# A minibinder on the outer sheet of an NTF2 family protein

The starting design was an 82-residue minibinder that lay against a nuclear transport factor 2 (NTF2) family protein from Nostocaceae. Its first helix and the following loop covered the target's sheet, while its first strand paired with the sheet's edge. All structures, and all verdicts on whether a swap helped or hurt binding, were computed rather than measured.

Target sequence: MGESPEQEIENLEVELAQAMLHNDVAALDKFLSDEVIFTDPQGDVIDKAQDLTLHQSGGLVVTTYETADLIIRVFGSTAITNLKARVGGMFKGSPFYGVYRYTRTYLKEHGKWRIIAAQATAIASEGGIDKQ

Starting binder: MKLSETTKVSLMVLSGAGDEGAEDFKKPGSRVYIAKDDAEQLKALAKKYYGKDVTTPQEMAEFFREEYEKNPDEIINEFLLN

Predicted structure:
């Protein structure tokens, strides 16, 4: 059945969330381009191997993930998503909670969408003041 | 009832005890995901202490947010700080 590209991307965002929640490294491996570029909330650049290792080692465990304000833009074989998220879990053995704005870029190759870039920006509470 | 550390984080997120931005996450189109073991603990908490059957993450978020708004001290003292 021919889904719209927007529906395909929305479904993939759901699958990505489930993969993160379950530390499903095999699924993450399929969703990520081998050339993916992540920028974390501290501004550090992370590649695919580093991201998969963080999940596989248990260095990041996501146990709650809420999303709002999903924006999807499709430009042929490229798609961009943006959303606000509340994320909770364990980071390197300590409980954590954060609020972030995510932008992800997807590229469709050989019939499959893969993430080629992602950026997480930390959100200040109460009106979007950066930091603090 | 004593929750695991990760389930305390989940309860804090869902109830809104952890942040002031919860209103954005009440809109249609918002999605809620909870890891299986934490969802089971929250389901058990809702049943045992409130007599409420909740099944989906969305129902859990709605329920615990309402309970926090009604009784913030109960959520904090009985389940988050214990």
């Amino acid at each position: 059945m021919g889904e719209s590209p927007e529906q395909e991307i929305e479904n993939l965002e759901v699958e990505l969330a489930q993969a993160m929640l379950h530390n499903d490294v095999a699924a993450l491996d399929k969703f990520l381009s081998d050339e993916v570029i992540f920028t974390d909330p501290q501004g550090d650049v992370i590649d695919k191997a580093q991201d998969l290792t963080l999940h596989q080692s248990g260095g990041l465990v996501v146990t709650t993930y809420e999303t709002a304000d999903l924006i999807i833009r499709v430009f042929g074989s490229t798609a961009i998503t943006n959303l606000k998220a509340r994320v909770g879990g364990m980071f390197k053995g300590s409980p954590f909670y954060g609020v972030y704005r995510y932008t992800r870029t997807y590229l469709k190759e050989h019939g499959k969408w893969r993430i080629i870039a992602a950026q997480a920006t930390a959100i200040a509470s109460e009106g979007g003041i950066d930091k603090q | 009832m004593k929750l695991s550390e990760t389930t305390k984080v989940s309860l804090m997120v869902l109830s809104g005890a952890g942040d002031e931005g919860a209103e954005d996450f009440k809109k249609p189109g918002s999605r809620v995901y909870i890891a299986k073991d934490d969802a089971e603990q929250l389901k058990a908490l809702a049943k045992k202490y409130y007599g409420k059957d909740v099944t989906t993450p969305q129902e859990m978020a709605e329920f615990f947010r309402e309970e926090y708004e009604k009784n913030p001290d109960e959520i904090i003292n009985e389940f988050l700080l214990n």

Along the binder's helix, Thr6, Val9, Ser10, Met12 and Val13 faced a surface stretching from target Thr63 and Thr64 to Pro95 and Tyr97. In the binder's loop, Asp19 and Asp24 formed salt bridges with target Arg86 and Lys84, respectively, and Phe25 lay across the sheet. Binder Arg31, Tyr33 and Ala35 made backbone hydrogen bonds to target Thr67, Tyr65 and Thr63. Each variant was built on the best design so far, the incumbent.

## The paired strand

Ile34Leu left predicted binding essentially unchanged. The isoleucine had only grazed target Leu21, Thr63 and Thr64. Leucine settled against target Thr64, while binder Asp38 lost its packing on target Thr63. The starting design stayed.

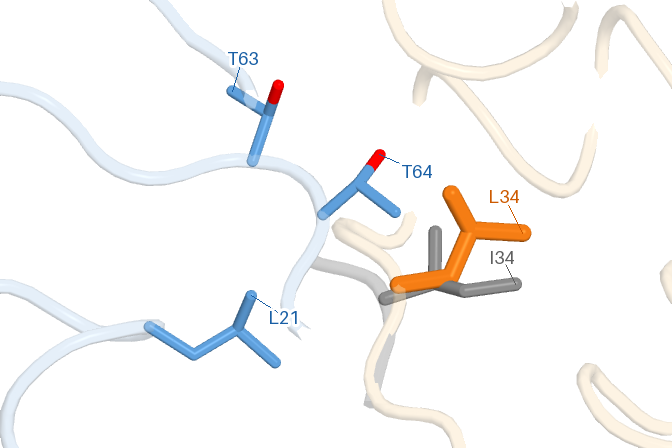
Ile34Leu beside target Leu21, Thr63 and Thr64, with the old side chain gray, the new one orange and target residues blue. Here and below, any dashes link polar atoms that lie close in one sampled model; the description keeps to bonds found in a majority of the models.

Arg31Gly with Tyr33Trp scored far below the incumbent. The arginine had formed a salt bridge with target Glu10 and leaned on Val14, and the tyrosine had nestled among target Ala17, Gln18, Leu21 and Tyr65. The variant could not be placed reliably, so its contacts were unknown. A flexible glycine in the strand, an oversized indole or both may have been responsible.

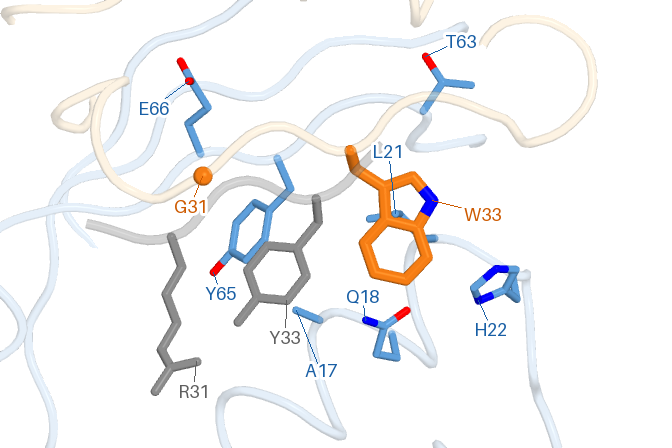
Arg31Gly and Tyr33Trp, laid onto the earlier design's pose, near target Ala17, Gln18, Leu21 and Tyr65.

## Around target Thr63 and Thr64

With Ser10Ala, predicted affinity increased, and the variant became the incumbent. Serine's hydrogen bond to target Thr64 gave way to a methyl group resting on target Thr63, and binder Lys36 gained a backbone hydrogen bond to target His22. Alanine favors helices and is cheaper to bury than a hydroxyl, which plausibly outweighed the lost bond.

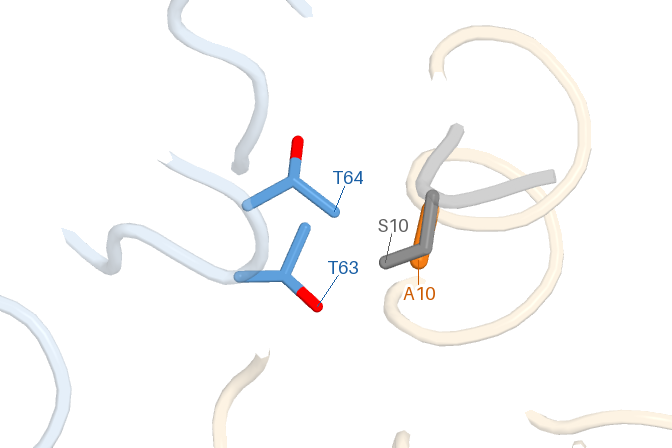
Ser10Ala next to target Thr63 and Thr64.

Leu14His sharply reduced predicted binding. Leucine had rested on target Thr64, whereas histidine packed against and hydrogen-bonded to both Thr64 and Glu66. Binder Val9 and Asp38, however, lost contacts with target Thr63. The new bonds may not have repaid the cost of stripping water from the imidazole and disturbing its neighbors.

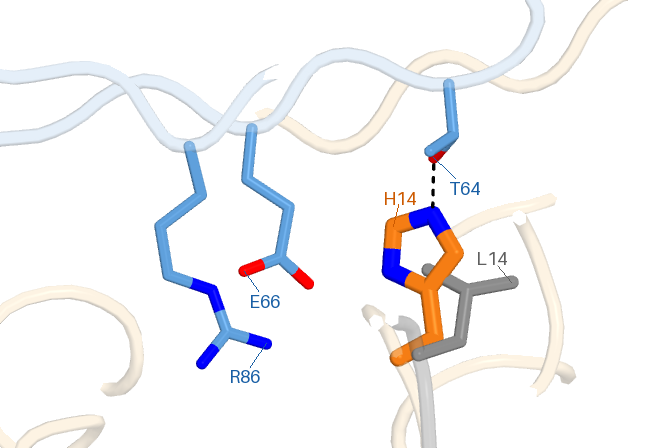
Leu14His with target Thr64, Glu66 and Arg86.

The pair Ala35Ser and Asp38Phe was far inferior by the score. Serine kept the backbone bond to target Thr63 but lost alanine's packing there, and phenylalanine replaced aspartate's hydrogen bond to that threonine with a nonpolar contact. Both swaps altered the surroundings of the same residue, and their effects could not be separated.

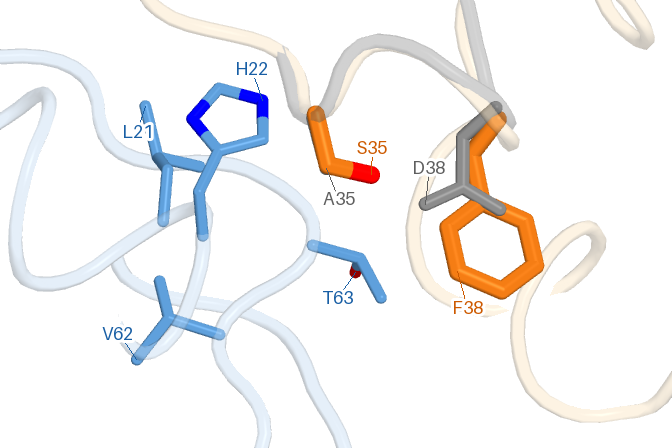
Ala35Ser and Asp38Phe near target Leu21, His22, Val62 and Thr63.

## The sheet face and the target's helix

Ala22Phe scored about level with the incumbent and was not kept. Alanine had scarcely reached target Arg86. The ring did pack against it, but binder Asp19 lost its packing on target Tyr97. Extra nonpolar bulk seemed to offer little at this charged patch.

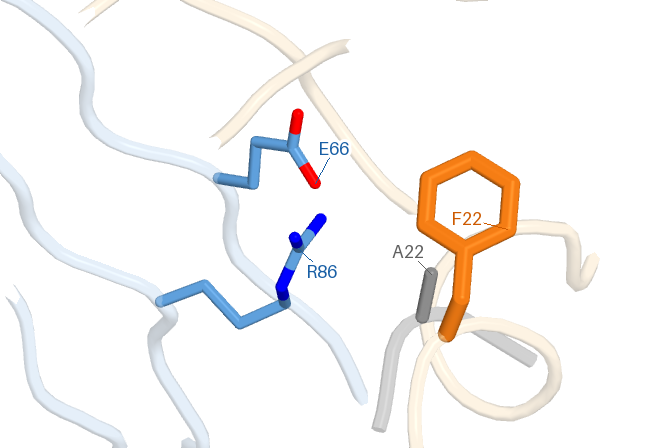
Ala22Phe beside target Glu66 and Arg86.

After Tyr33Ala, predicted affinity decreased. The backbone bond to target Tyr65 survived, as did contact with Leu21, but packing on target Val14, Ala17 and Tyr65 disappeared. This suggested that the ring contributed beyond strand pairing, by filling the space between the target's helix and sheet edge.

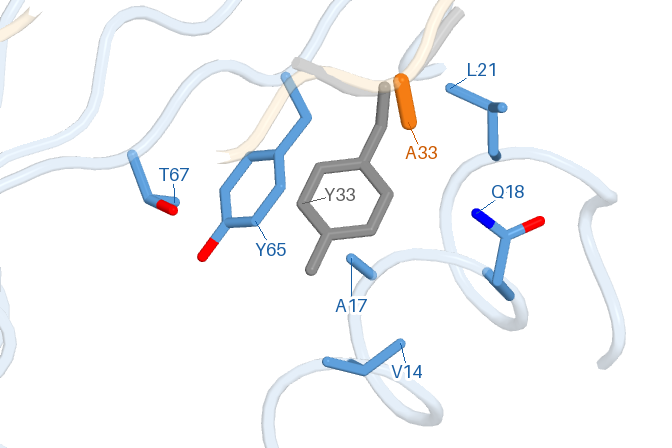
Tyr33Ala among target Val14, Ala17, Leu21 and Tyr65.

Val13Asn combined with Ala35Ser scored below the incumbent. Asparagine gave up valine's packing on target Tyr97 and hydrogen-bonded to target Thr64, while serine this time preserved both kinds of contact with target Thr63. The contacts pointed toward binder position 13, although the pair could not establish that.

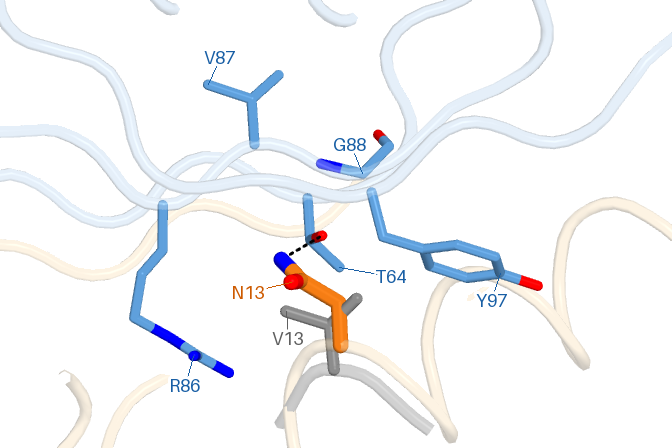
Val13Asn with target Thr64, Arg86 and Tyr97.

Val9Ala together with Gly18Leu improved predicted binding, and both were carried forward alongside Ala10. Valine had pressed on target Thr63, Gly88, Gly89 and Pro95, whereas alanine only skimmed the surface. Leucine reached target Tyr97, Gly98 and Val99, where glycine had made no lasting contact. Either relief of crowding under the helix or the added loop packing could have explained the gain.

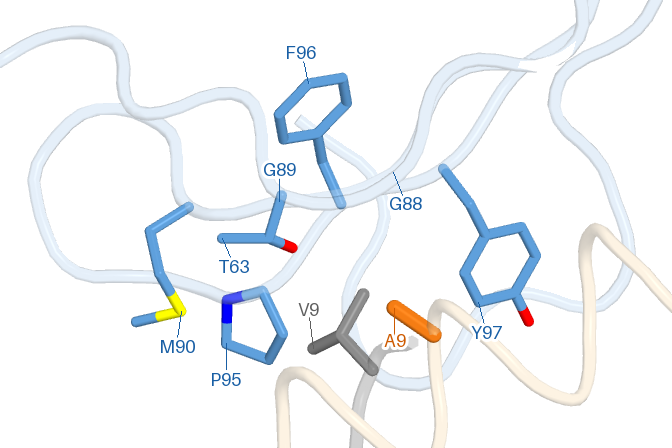
Val9Ala over target Thr63, Gly88, Gly89 and Pro95.

Tyr33Val with Ala61Tyr fell far below the new incumbent by the score. No dependable pose emerged to explain why. Losing the tyrosine's fit against the target's helix was a reasonable suspect, given Tyr33Ala. Yet binder Ala61, in the third helix, had just brushed target Glu66, and a large ring there may also have interfered.

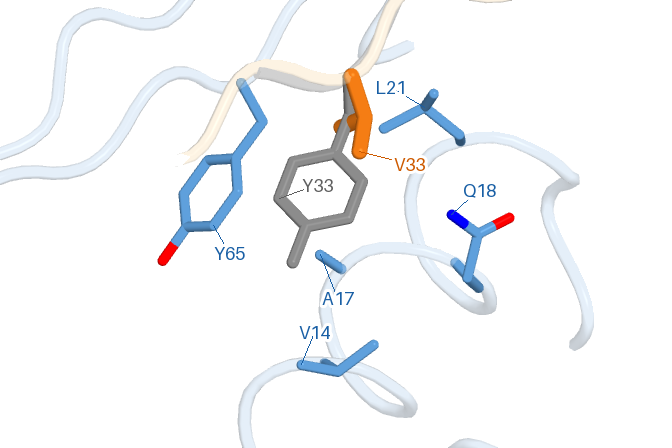
Tyr33Val with target Ala17, Gln18, Leu21 and Tyr65.

Thr6Ala plus the reversal Ala9Val reduced predicted binding. Binder residue 6 still touched target Met90 but no longer Thr63. The restored valine again met target Gly88 and Pro95, while binder Glu5 came off Pro95 and binder Ala10 came off target Thr64. This fitted a preference for a small residue at position 9, though removing the threonine could equally have mattered.

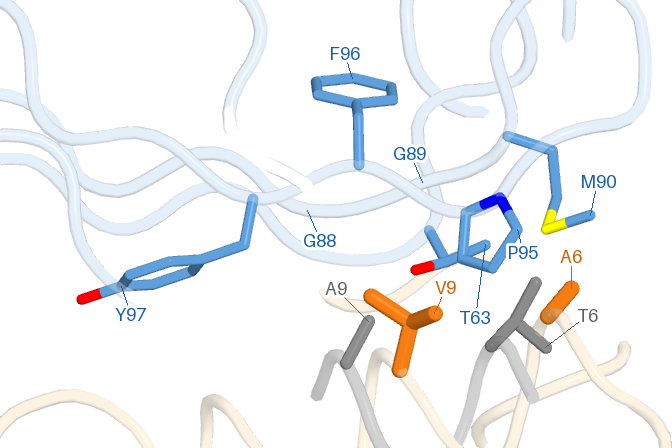
Thr6Ala and Ala9Val near target Thr63, Gly88, Met90 and Pro95.

## The loops flanking the binder's strand

Ala22Asp was superior by the score and joined the incumbent. Where alanine had hardly touched the target, aspartate formed a salt bridge with its Lys84. Binder Ser30 and Arg31 also gained hydrogen bonds to target Thr67. Since phenylalanine here had made no difference, the benefit probably came from matching the positive charge of the patch.

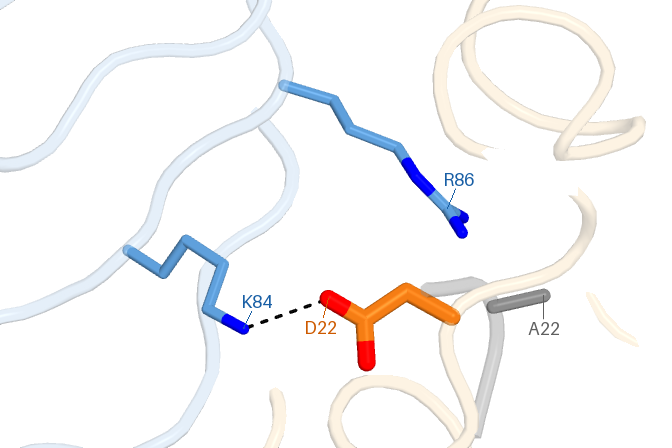
Ala22Asp beside target Lys84 and Arg86.

Predicted affinity with Ala35Gly held about steady, and alanine was retained. Glycine kept the backbone bond to target Thr63 without packing on it, and the newly gained bonds to target Thr67 were lost. Neither the methyl group nor those extra bonds appeared essential.

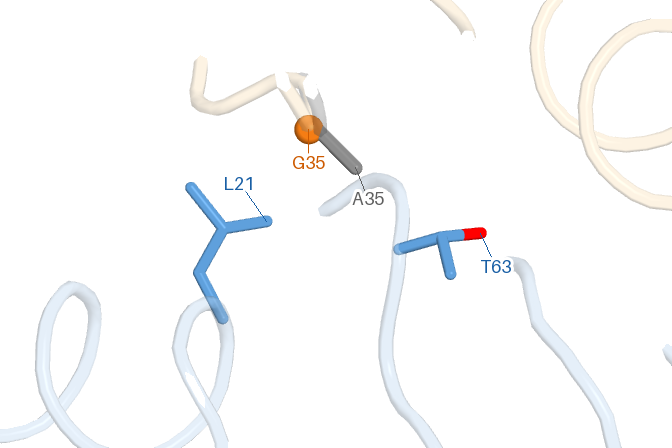
Ala35Gly next to target Leu21 and Thr63.

## Across the sheet, from target Glu66 to Tyr97

Val13Ile and Phe25Leu together greatly decreased predicted affinity. Phenylalanine had spanned two target strands, Glu66 to Ala68 and Lys84 to Arg86, but leucine no longer reached Ala68, Lys84 or Ala85. Isoleucine moved the packing at binder position 13 from target Thr64, Arg86 and Val87 toward Gly88 and Tyr97. Loss of the broad, flat ring was a likely cause, but neither swap was tested alone.

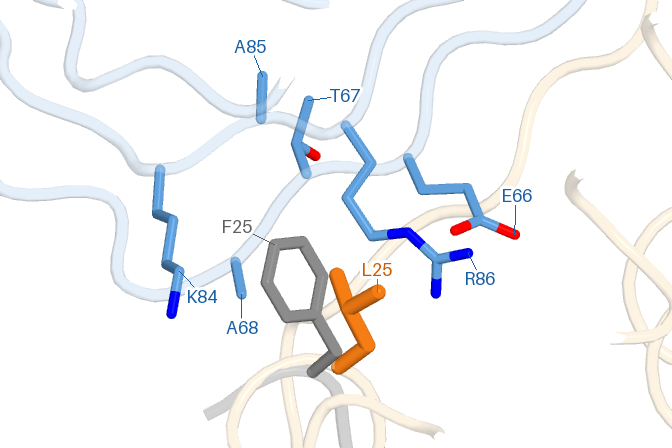
Phe25Leu over target Glu66 to Ala68 and Lys84 to Arg86.

Val13Leu made no appreciable difference to predicted binding, so valine stayed. Leucine preserved the packing on target Thr64, Arg86 and Val87, extended it to Tyr97 and added a backbone hydrogen bond to Arg86. The site apparently had room for a larger aliphatic group without rewarding it.

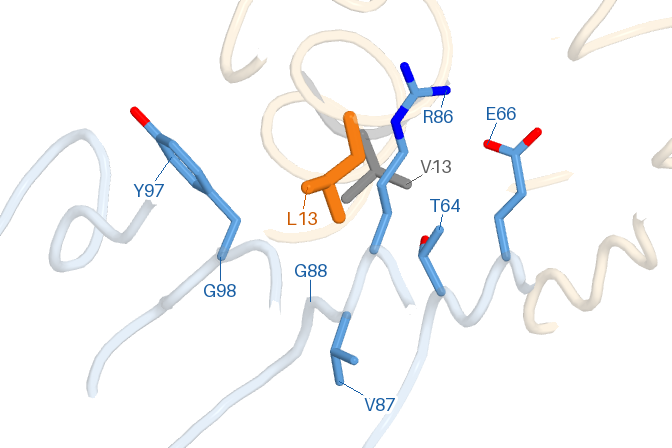
Val13Leu among target Thr64, Arg86, Val87 and Tyr97.

Ser30His scored on a par with the incumbent and was set aside. Serine's hydrogen bond to the backbone of target Thr67 was exchanged for one from histidine to target Glu66, seemingly an even trade between polar contacts.

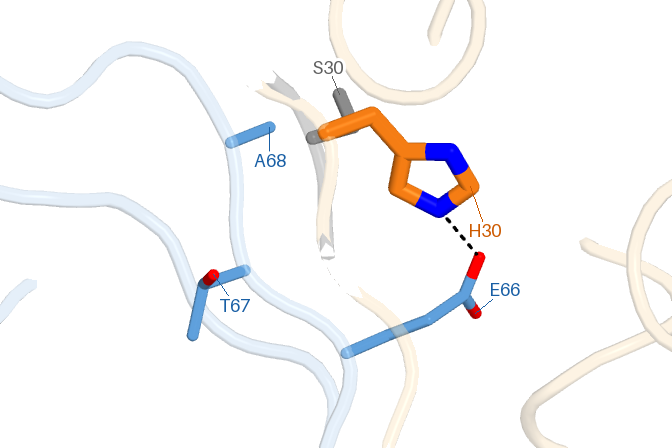
Ser30His beside target Glu66, Thr67 and Ala68.

With Glu5Phe and Val13Asn, predicted binding dropped steeply. Binder residue 5 shifted from target Pro95 to Met90. Asparagine again hydrogen-bonded to target Thr64, and it touched Tyr97 in place of valine's packing partners Thr64, Arg86 and Val87. Binder Leu18 also lost target Gly98 and Val99. Both asparagine variants had now fared poorly, but each carried a second swap.

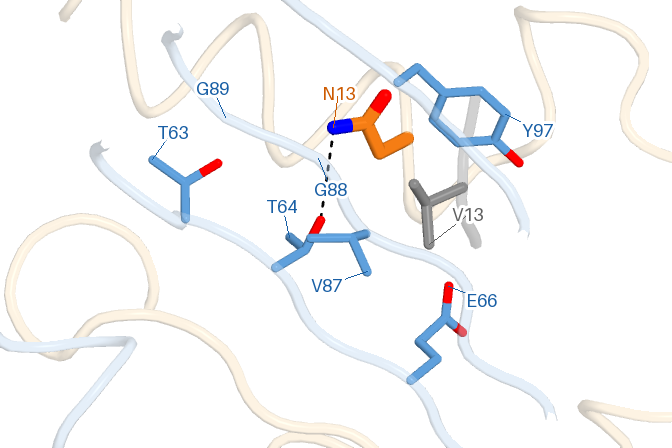
Val13Asn near target Thr64, Val87, Gly88 and Tyr97.

The reversal Leu18Gly left predicted affinity about where it was, and leucine remained in the incumbent. Its packing on target Tyr97, Gly98 and Val99 shrank to a faint touch on Tyr97, while binder Val13 picked up that ring. The leucine thus looked dispensable in this background, indirectly favoring Val9Ala as the source of their earlier joint gain.

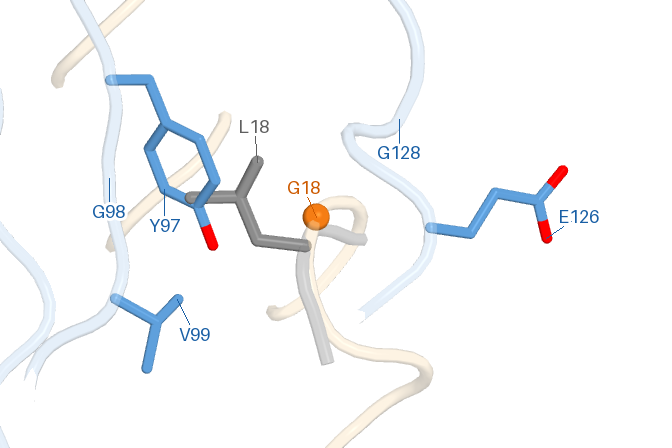
Leu18Gly with target Tyr97, Gly98 and Val99.

Val13Thr scored far below the incumbent. Threonine has nearly valine's shape, with a hydroxyl replacing a methyl, so this was a clean test of polarity. Like asparagine, it hydrogen-bonded to target Thr64, and its packing moved from Thr64, Arg86 and Val87 to Tyr97. With leucine tolerated, the simplest reading was that this position needed a nonpolar side chain and that a hydrogen bond was a poor substitute.

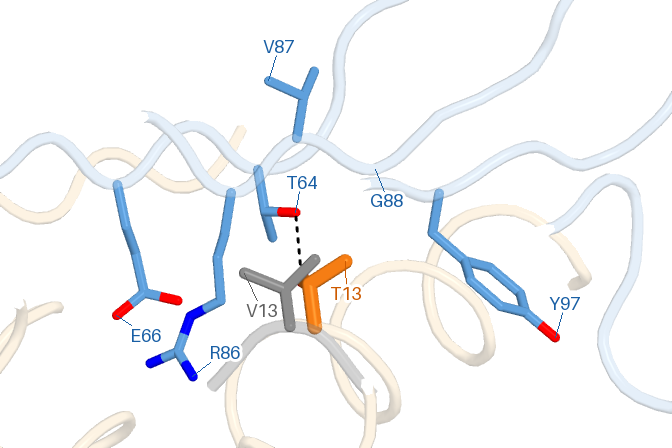
Val13Thr among target Thr64, Arg86, Val87 and Tyr97.

## The whole interface

The best design overall carried Val9Ala, Ser10Ala, Gly18Leu and Ala22Asp. It scored far above the start, and its interface was predicted with confidence.

Final binder: MKLSETTKAALMVLSGALDEGDEDFKKPGSRVYIAKDDAEQLKALAKKYYGKDVTTPQEMAEFFREEYEKNPDEIINEFLLN

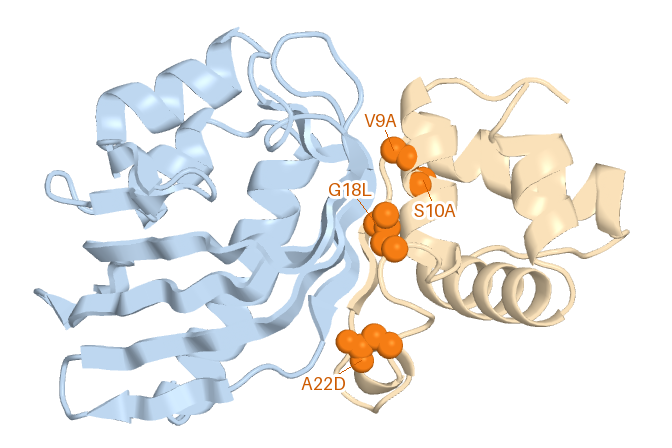
The final complex, with the target pale blue, the binder pale orange and side chains that differ from the start as orange spheres.

The predictions favored a binder that paired its backbone with target Thr63, Tyr65 and Thr67 and set Tyr33 against the target's helix. Trimming that ring was costly, whereas binder position 30 tolerated histidine, 34 leucine and 35 glycine. Binder Phe25 across the sheet and Arg31 beside target Glu10 also looked worth keeping, though each was changed only as part of a pair.

On the binder's helix, the predictions favored alanine at 10, probably a small residue at 9, valine or leucine at 13, and leucine over histidine at 14. In the loop they favored aspartate at 22, joining Asp19 and Asp24 opposite target Lys84 and Arg86, while bulk at 18 or 22 brought no clear benefit by itself. The main thing to avoid was a polar helix side chain facing target Thr64: at binder positions 10, 13 and 14, a nonpolar residue gave better predicted binding than one that hydrogen-bonded to that threonine.